# Fitting a nanobody to an acidic, partly hydrophobic face of a barstar family protein

How can a binder cover exposed tryptophans and leucines when charged side chains lie all around them? That is the problem posed by this mostly helical site on a barstar family protein from Pseudomonas. Nonpolar groups favor burial, while the site's many aspartates are costly to strip of water unless they find new partners.

Target sequence: MDNLLAMHLLADKHRCGVFRVHQESQPAPSPLILLKPLSPERLDHDGLLDALAKALDFPAYFGRNWDAAWDCLTELSWPGDQLLVLSLSIDVETSHDAGDLRLFFDLINDACDYWAQRGRGLCLLVTSEPCDQPVLEKLPWLA

Starting nanobody (VHH): QVQLVESGGGLVQPGRSLRLSCAASGYTISNRRMAWYRQAPGKQRELVASISSYGDTDYADSVKGRFTISRDNGKNTVYLQMNSLKPEDTAVYYCNVMWRSYWGQGTQVTVSS

Predicted structure:
Amino acid sequence: MDNLLAMHLLADKHRCGVFRVHQESQPAPSPLILLKPLSPERLDHDGLLDALAKALDFPAYFGRNWDAAWDCLTELSWPGDQLLVLSLSIDVETSHDAGDLRLFFDLINDACDYWAQRGRGLCLLVTSEPCDQPVLEKLPWLA
Amino acid sequence: QVQLVESGGGLVQPGRSLRLSCAASGYTISNRRMAWYRQAPGKQRELVASISSYGDTDYADSVKGRFTISRDNGKNTVYLQMNSLKPEDTAVYYCNVMWRSYWGQGTQVTVSS
């Protein structure tokens, strides 16, 4: 994701969402991009929620479930002139639960919609190795 | 007070169809992902289908191609069209506002010869 694409997403926040990106198109911090990398130890319920909580500084009372994560995702605060960008790299060697990943992508997509309706841009960018993993087939590519 | 009321269940023969409805009151569902779950006796509740606020759908592999989730935001209602019903579809069906603990009492679907 470059600054031009970030400017376009900030101008039309309903285009924000969960996307696949190629290695060469990975995001970097900039005046327009607030980057929060996710570093889950496992790609399952607990691993994804712990990574999200760490990256976004969820409060200590975070209940470590999908409902609690939704509450925290809808209470975020960041500068309105920045696109909040989460990044996730999926390695074929990393253990994963396909059902949990699908729920996670739905959770984040719903949060993106929530914030777009409130004039804020949130995205999740997913890079994978290999790039054609079945769990990612429903995610659109970010150009 | 948030209420979700499921209806449309019943006893049907294999291969037949049912349409479930979920009417919400005390809560506007138009901006929320809605879901249908089911629970067979002695089993865990499982996700059957979900629909985003924009109409994007997802289905459990066991029902894909046979079931269709839809919504009518003007009526604050979610539907589940269930075609080609099988005995293994027998369960209590619940609607849910995803990421919330708002559940209805469920509607029984029984598929038997």

All structures and binding outcomes here are computed, and none is measured. Residues are numbered sequentially along each chain, not by an antibody scheme. Each round makes replacements in the parent, the best design so far, and is judged against it.

## The CDR loops and the target's helices

Round 1. Binder D58, in CDR2, forms a salt bridge with target K138 but lies near the like-charged D106. Binder W99, in CDR3, rests against target W66, W70, L103, D106 and L107 and hydrogen-bonds to D110. What does D58N/W99F do?

Prediction: A loss, with no reliable binding pose. Asparagine gives up the charge, while phenylalanine is smaller than tryptophan and lacks its ring NH. Either could be responsible.

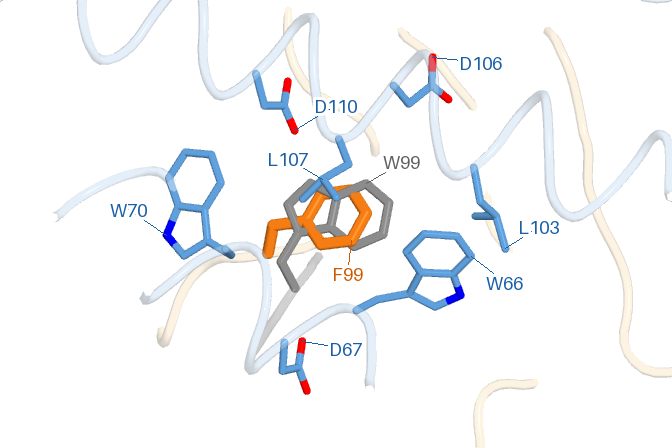
W99F amid target W66, W70, L103 and D110, with the old side chain gray, the new one orange and target residues blue. Dashes in these pictures mark polar contacts in a single prediction; a bond that most other predictions lack is treated as absent in the text.

Round 2. Binder R33, in CDR1, lies against target D106 and D110 and forms salt bridges with them, while R100 in CDR3 pairs with target D71. How does R33Q/R100L fare?

Prediction: The variant loses ground and cannot be placed with confidence. Removing both positive charges probably weakens its attraction to this acidic face.

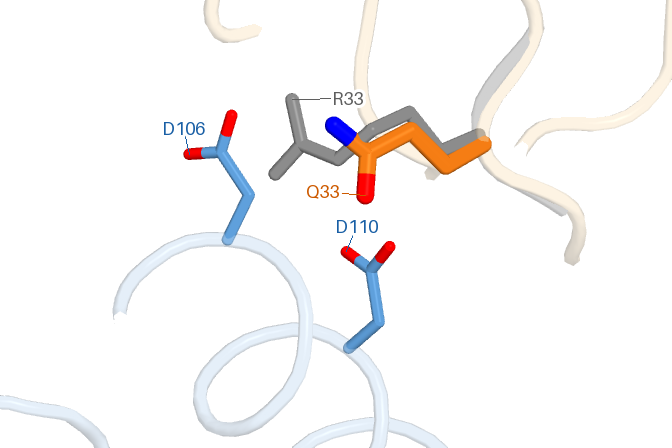
R33Q near target D106 and D110, with the variant overlaid on the parent's pose.

Round 3. What if R33F/W99F puts phenylalanine in place of both the arginine at target D106 and D110 and the tryptophan on the hydrophobic patch?

Prediction: This is a loss, and the pose is uncertain. Neither new ring can donate a hydrogen bond, which may leave target D110 without a partner.

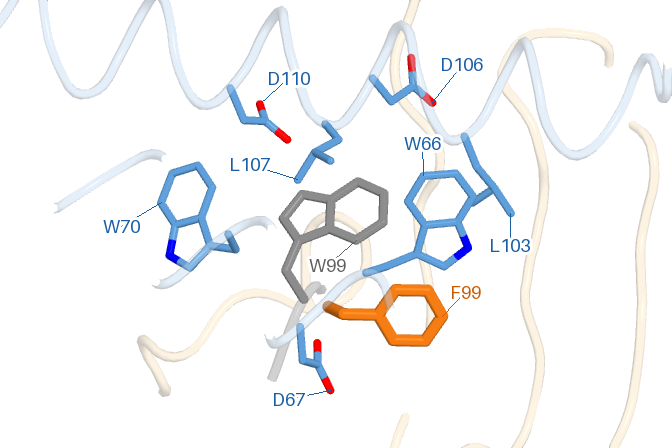
W99F beside target W66, W70, L103, L107 and D110.

Round 4. Binder M98, in CDR3, only grazes target L103. What follows from M98L?

Prediction: A loss results, with no dependable pose. So faint a contact does not explain it, though branched leucine might disturb the loop that presents W99.

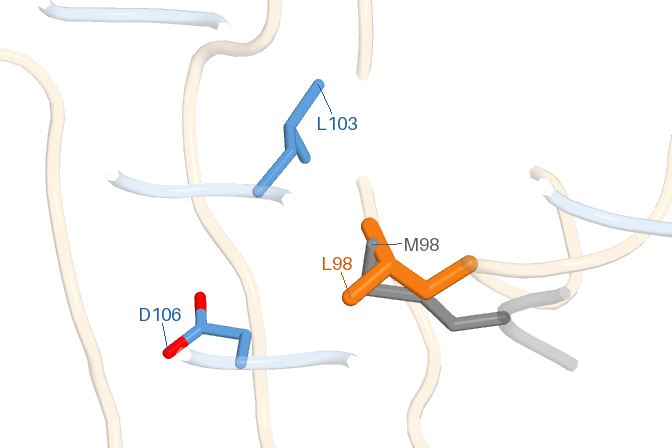
M98L near target L103 and D106.

Round 5. Binder W99 combines broad nonpolar contact with a hydrogen bond to target D110. What happens with W99N?

Prediction: Binding suffers a loss, and no convincing pose emerges. Asparagine can donate a hydrogen bond but is probably too small and polar to cover the target's tryptophans and leucines.

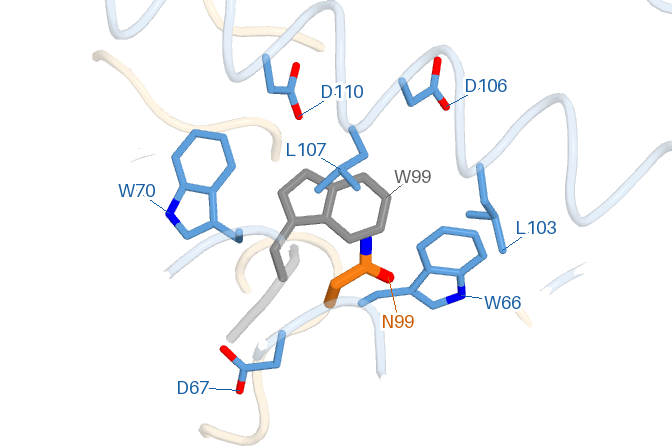
W99N overlaid on the parent's pose, among target W66, W70, L103, L107 and D110.

Round 6. In CDR2, binder S53 brushes target D113, and D58 sits between target K138 and D106. What is the effect of S53G/D58E?

Prediction: The pair brings a loss and leaves the pose unresolved. Glutamate keeps the charge, but its extra length may suit this spot poorly. Glycine's share cannot be separated here.

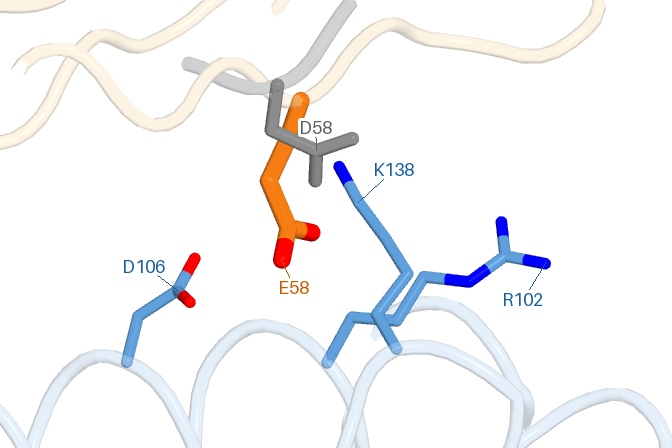
D58E near target R102, D106 and K138.

Round 7. Binder R32, in CDR1, leans on target W70. How does R32V compare?

Prediction: The gain is large, and R32V becomes the parent. V32 makes no consistent target contact, so the benefit seems indirect. In this design, binder R100 lies against W70, suggesting that the long R32 may have crowded that surface.

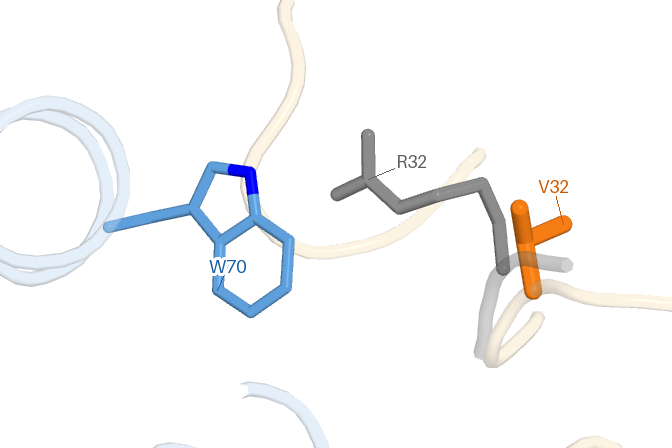
R32V beside target W70.

Round 8. Binder R33 still pairs with target D106 and D110, and W99 now presses against D110 as well as hydrogen-bonding to it and covering the hydrophobic patch. What comes of R33Y/W99F?

Prediction: A large loss, without a trustworthy pose. Tyrosine offers a hydroxyl but no positive charge, and phenylalanine shrinks the ring at position 99. Both may contribute.

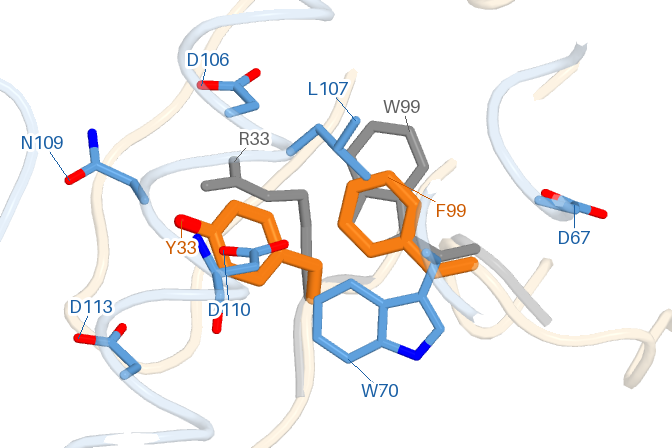
R33Y/W99F overlaid on the parent's pose, near target W70, D106, L107 and D110.

Round 9. With binder R33 at the target's D106 and D110, and R100 on its W70, what does R33S/R100N do?

Prediction: It causes a large loss. S33 hydrogen-bonds to D110, with backbone involvement, but the salt bridges are gone, and N100 only skims target D67 and W70. Binder D58 no longer sits near D106, yet that does not rescue the design. Short neutral groups seem poor substitutes for this pair of arginines.

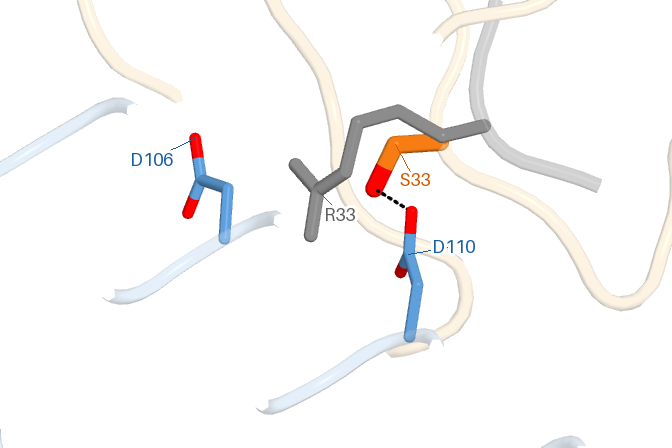
R33S near target D106 and D110.

## CDR2 and its neighbors

Round 10. Binder S50, in CDR2, lightly touches target D106, and R100 rests on target W70. How does S50R/R100S fare?

Prediction: The loss is large. R50 forms a salt bridge with D106 and lies against target L103, but S100 merely grazes target D67. Binder L47, in the framework, loses L103, and binder T57 loses its backbone hydrogen bond to target K138. The bulky R50 may displace its neighbors, though giving up R100 could matter as much.

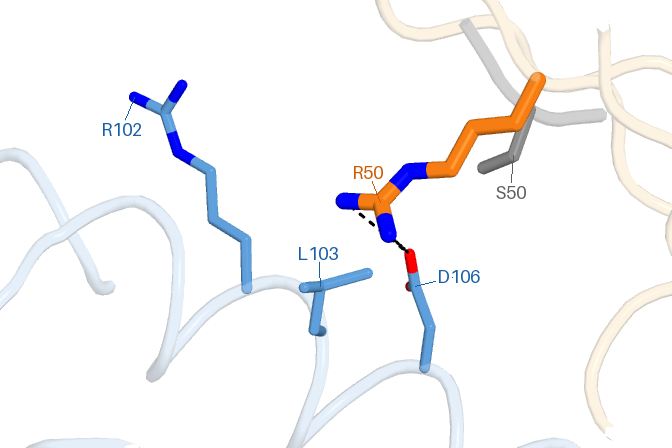
R50 from S50R beside target R102, L103 and D106.

Round 11. The backbone of binder T57, in CDR2, hydrogen-bonds to the target's loop residue K138. What does T57R do?

Prediction: Essentially no change, so the parent stays. R57 keeps the same bond, as might be expected when a contact does not use the side chain.

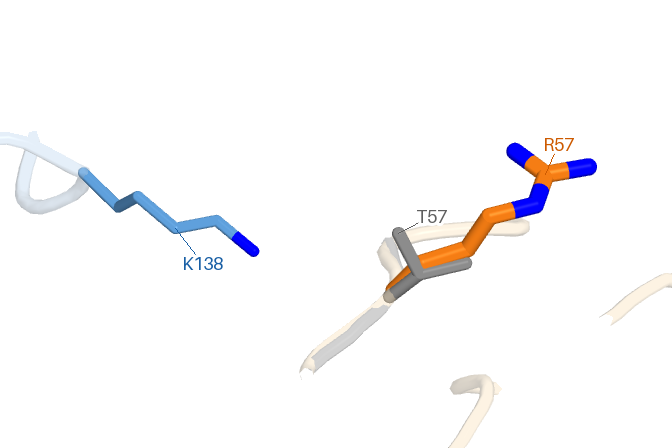
T57R next to target K138.

Round 12. Binder D58 pairs with target K138 close to D106, and M98 has a faint contact with target L103. What is the result of D58K/M98W?

Prediction: A large loss follows, and the binder has no credible placement. Lysine might suit D106 but could repel K138, while tryptophan may crowd CDR3.

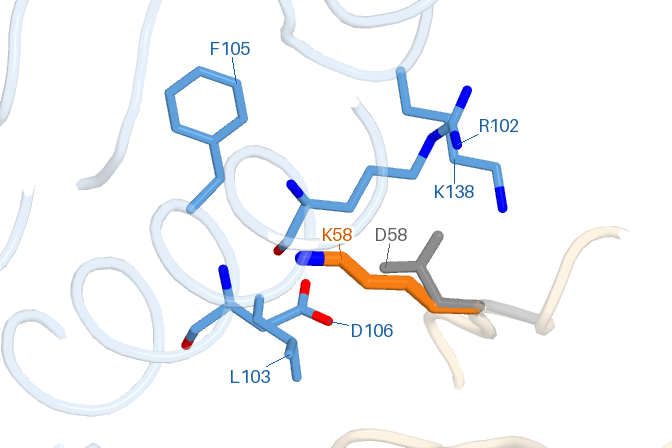
D58K overlaid on the parent's pose, near target R102, D106 and K138.

Round 13. In the current parent, binder S53 has no lasting target contact. What happens with S53G alone?

Prediction: The design stays about level, and the parent is kept. G53 likewise makes no stable contact, and binder L47 loses its contact with target L103 at no evident cost. This points toward D58E as the trouble in round 6, although the parent differed then.

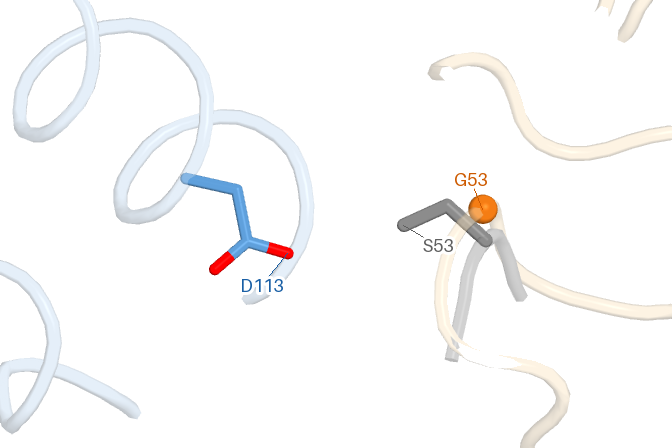
S53G near target D113.

Round 14. In CDR2, binder Y54 lies against target D113, while Y59 makes no regular contact. How does Y54L/Y59W compare?

Prediction: This pair gives a gain and is carried forward with R32V. L54 only brushes D113, and W59 settles against target K138. Binder W99 stops pressing on target D110 but keeps its hydrogen bond. The broad indole may suit the lysine's hydrocarbon stem and charged tip, but neither replacement is tested alone.

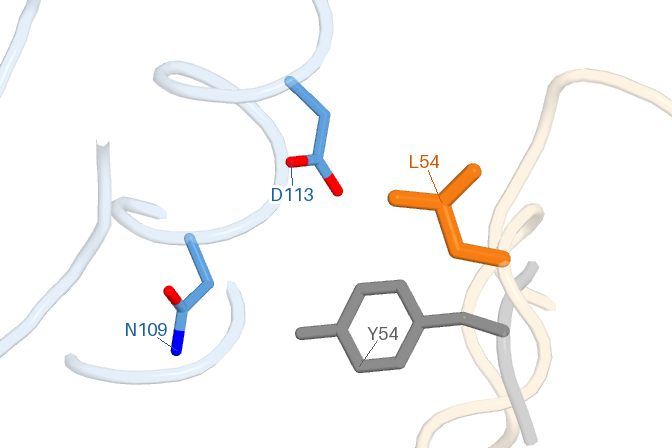
Y54L near target N109 and D113.

## CDR3 on the hydrophobic patch

Round 15. Binder W99 still contacts target W66, W70, L103, D106 and L107 and hydrogen-bonds to D110. What does W99F do by itself?

Prediction: The result is a large loss with no reliable pose, and the parent stands. Together with W99N, this suggests that the position needs both a broad aromatic surface and a hydrogen-bond donor. W99F may also account for much of the loss in rounds 1, 3 and 8.

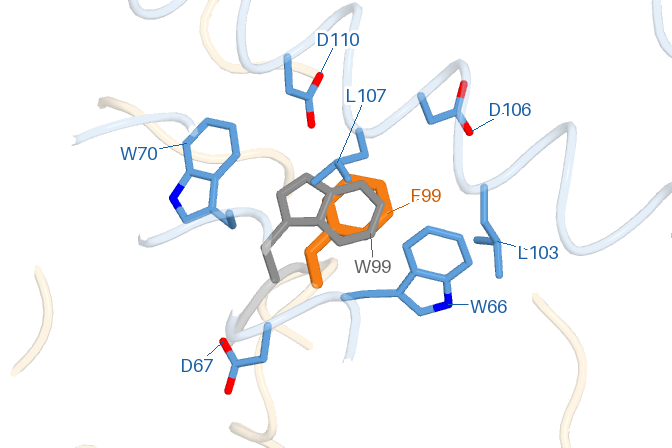
W99F among target W66, W70, L103, L107 and D110.

## What this target asks of a binder

The best design is R32V/Y54L/Y59W. It shows a large predicted gain over the start, and its modelled interface is moderately confident.

Its sequence: QVQLVESGGGLVQPGRSLRLSCAASGYTISNVRMAWYRQAPGKQRELVASISSLGDTDWADSVKGRFTISRDNGKNTVYLQMNSLKPEDTAVYYCNVMWRSYWGQGTQVTVSS

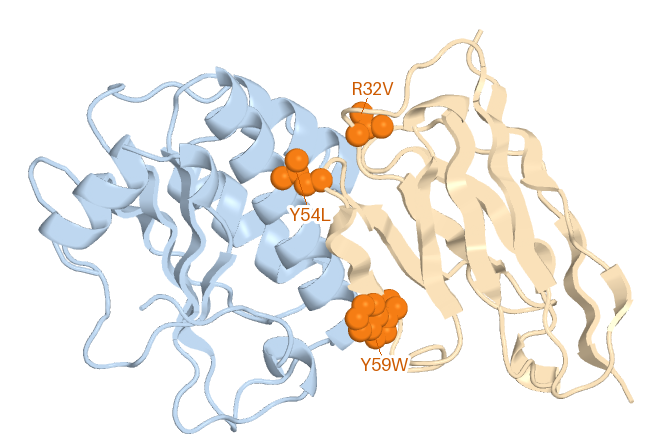
The whole complex, with the target pale blue, the binder pale orange and side chains that differ from the start as orange spheres.

The predictions favor tryptophan at binder position 99, covering the target's W66, W70, L103 and L107 while hydrogen-bonding to D110. They also favor keeping R33 against target D106 and D110, D58 against K138, and R100 in CDR3, although these are only ever replaced alongside another residue.

Around that core, binder S50 hydrogen-bonds to target D106, while S101 and the backbone of R100 bond to target D67. From the framework, L47 rests on target L103 and D61 forms a salt bridge with target R102. The predictions prefer compact valine to arginine at binder position 32, and L54 with W59 to the original tyrosines. Positions 53 and 57 tolerate the replacements tried.

The changes to avoid, by these predictions, are shrinking W99, replacing M98 even with leucine, stripping positive charge from positions 33 and 100, and altering the charge or length of D58.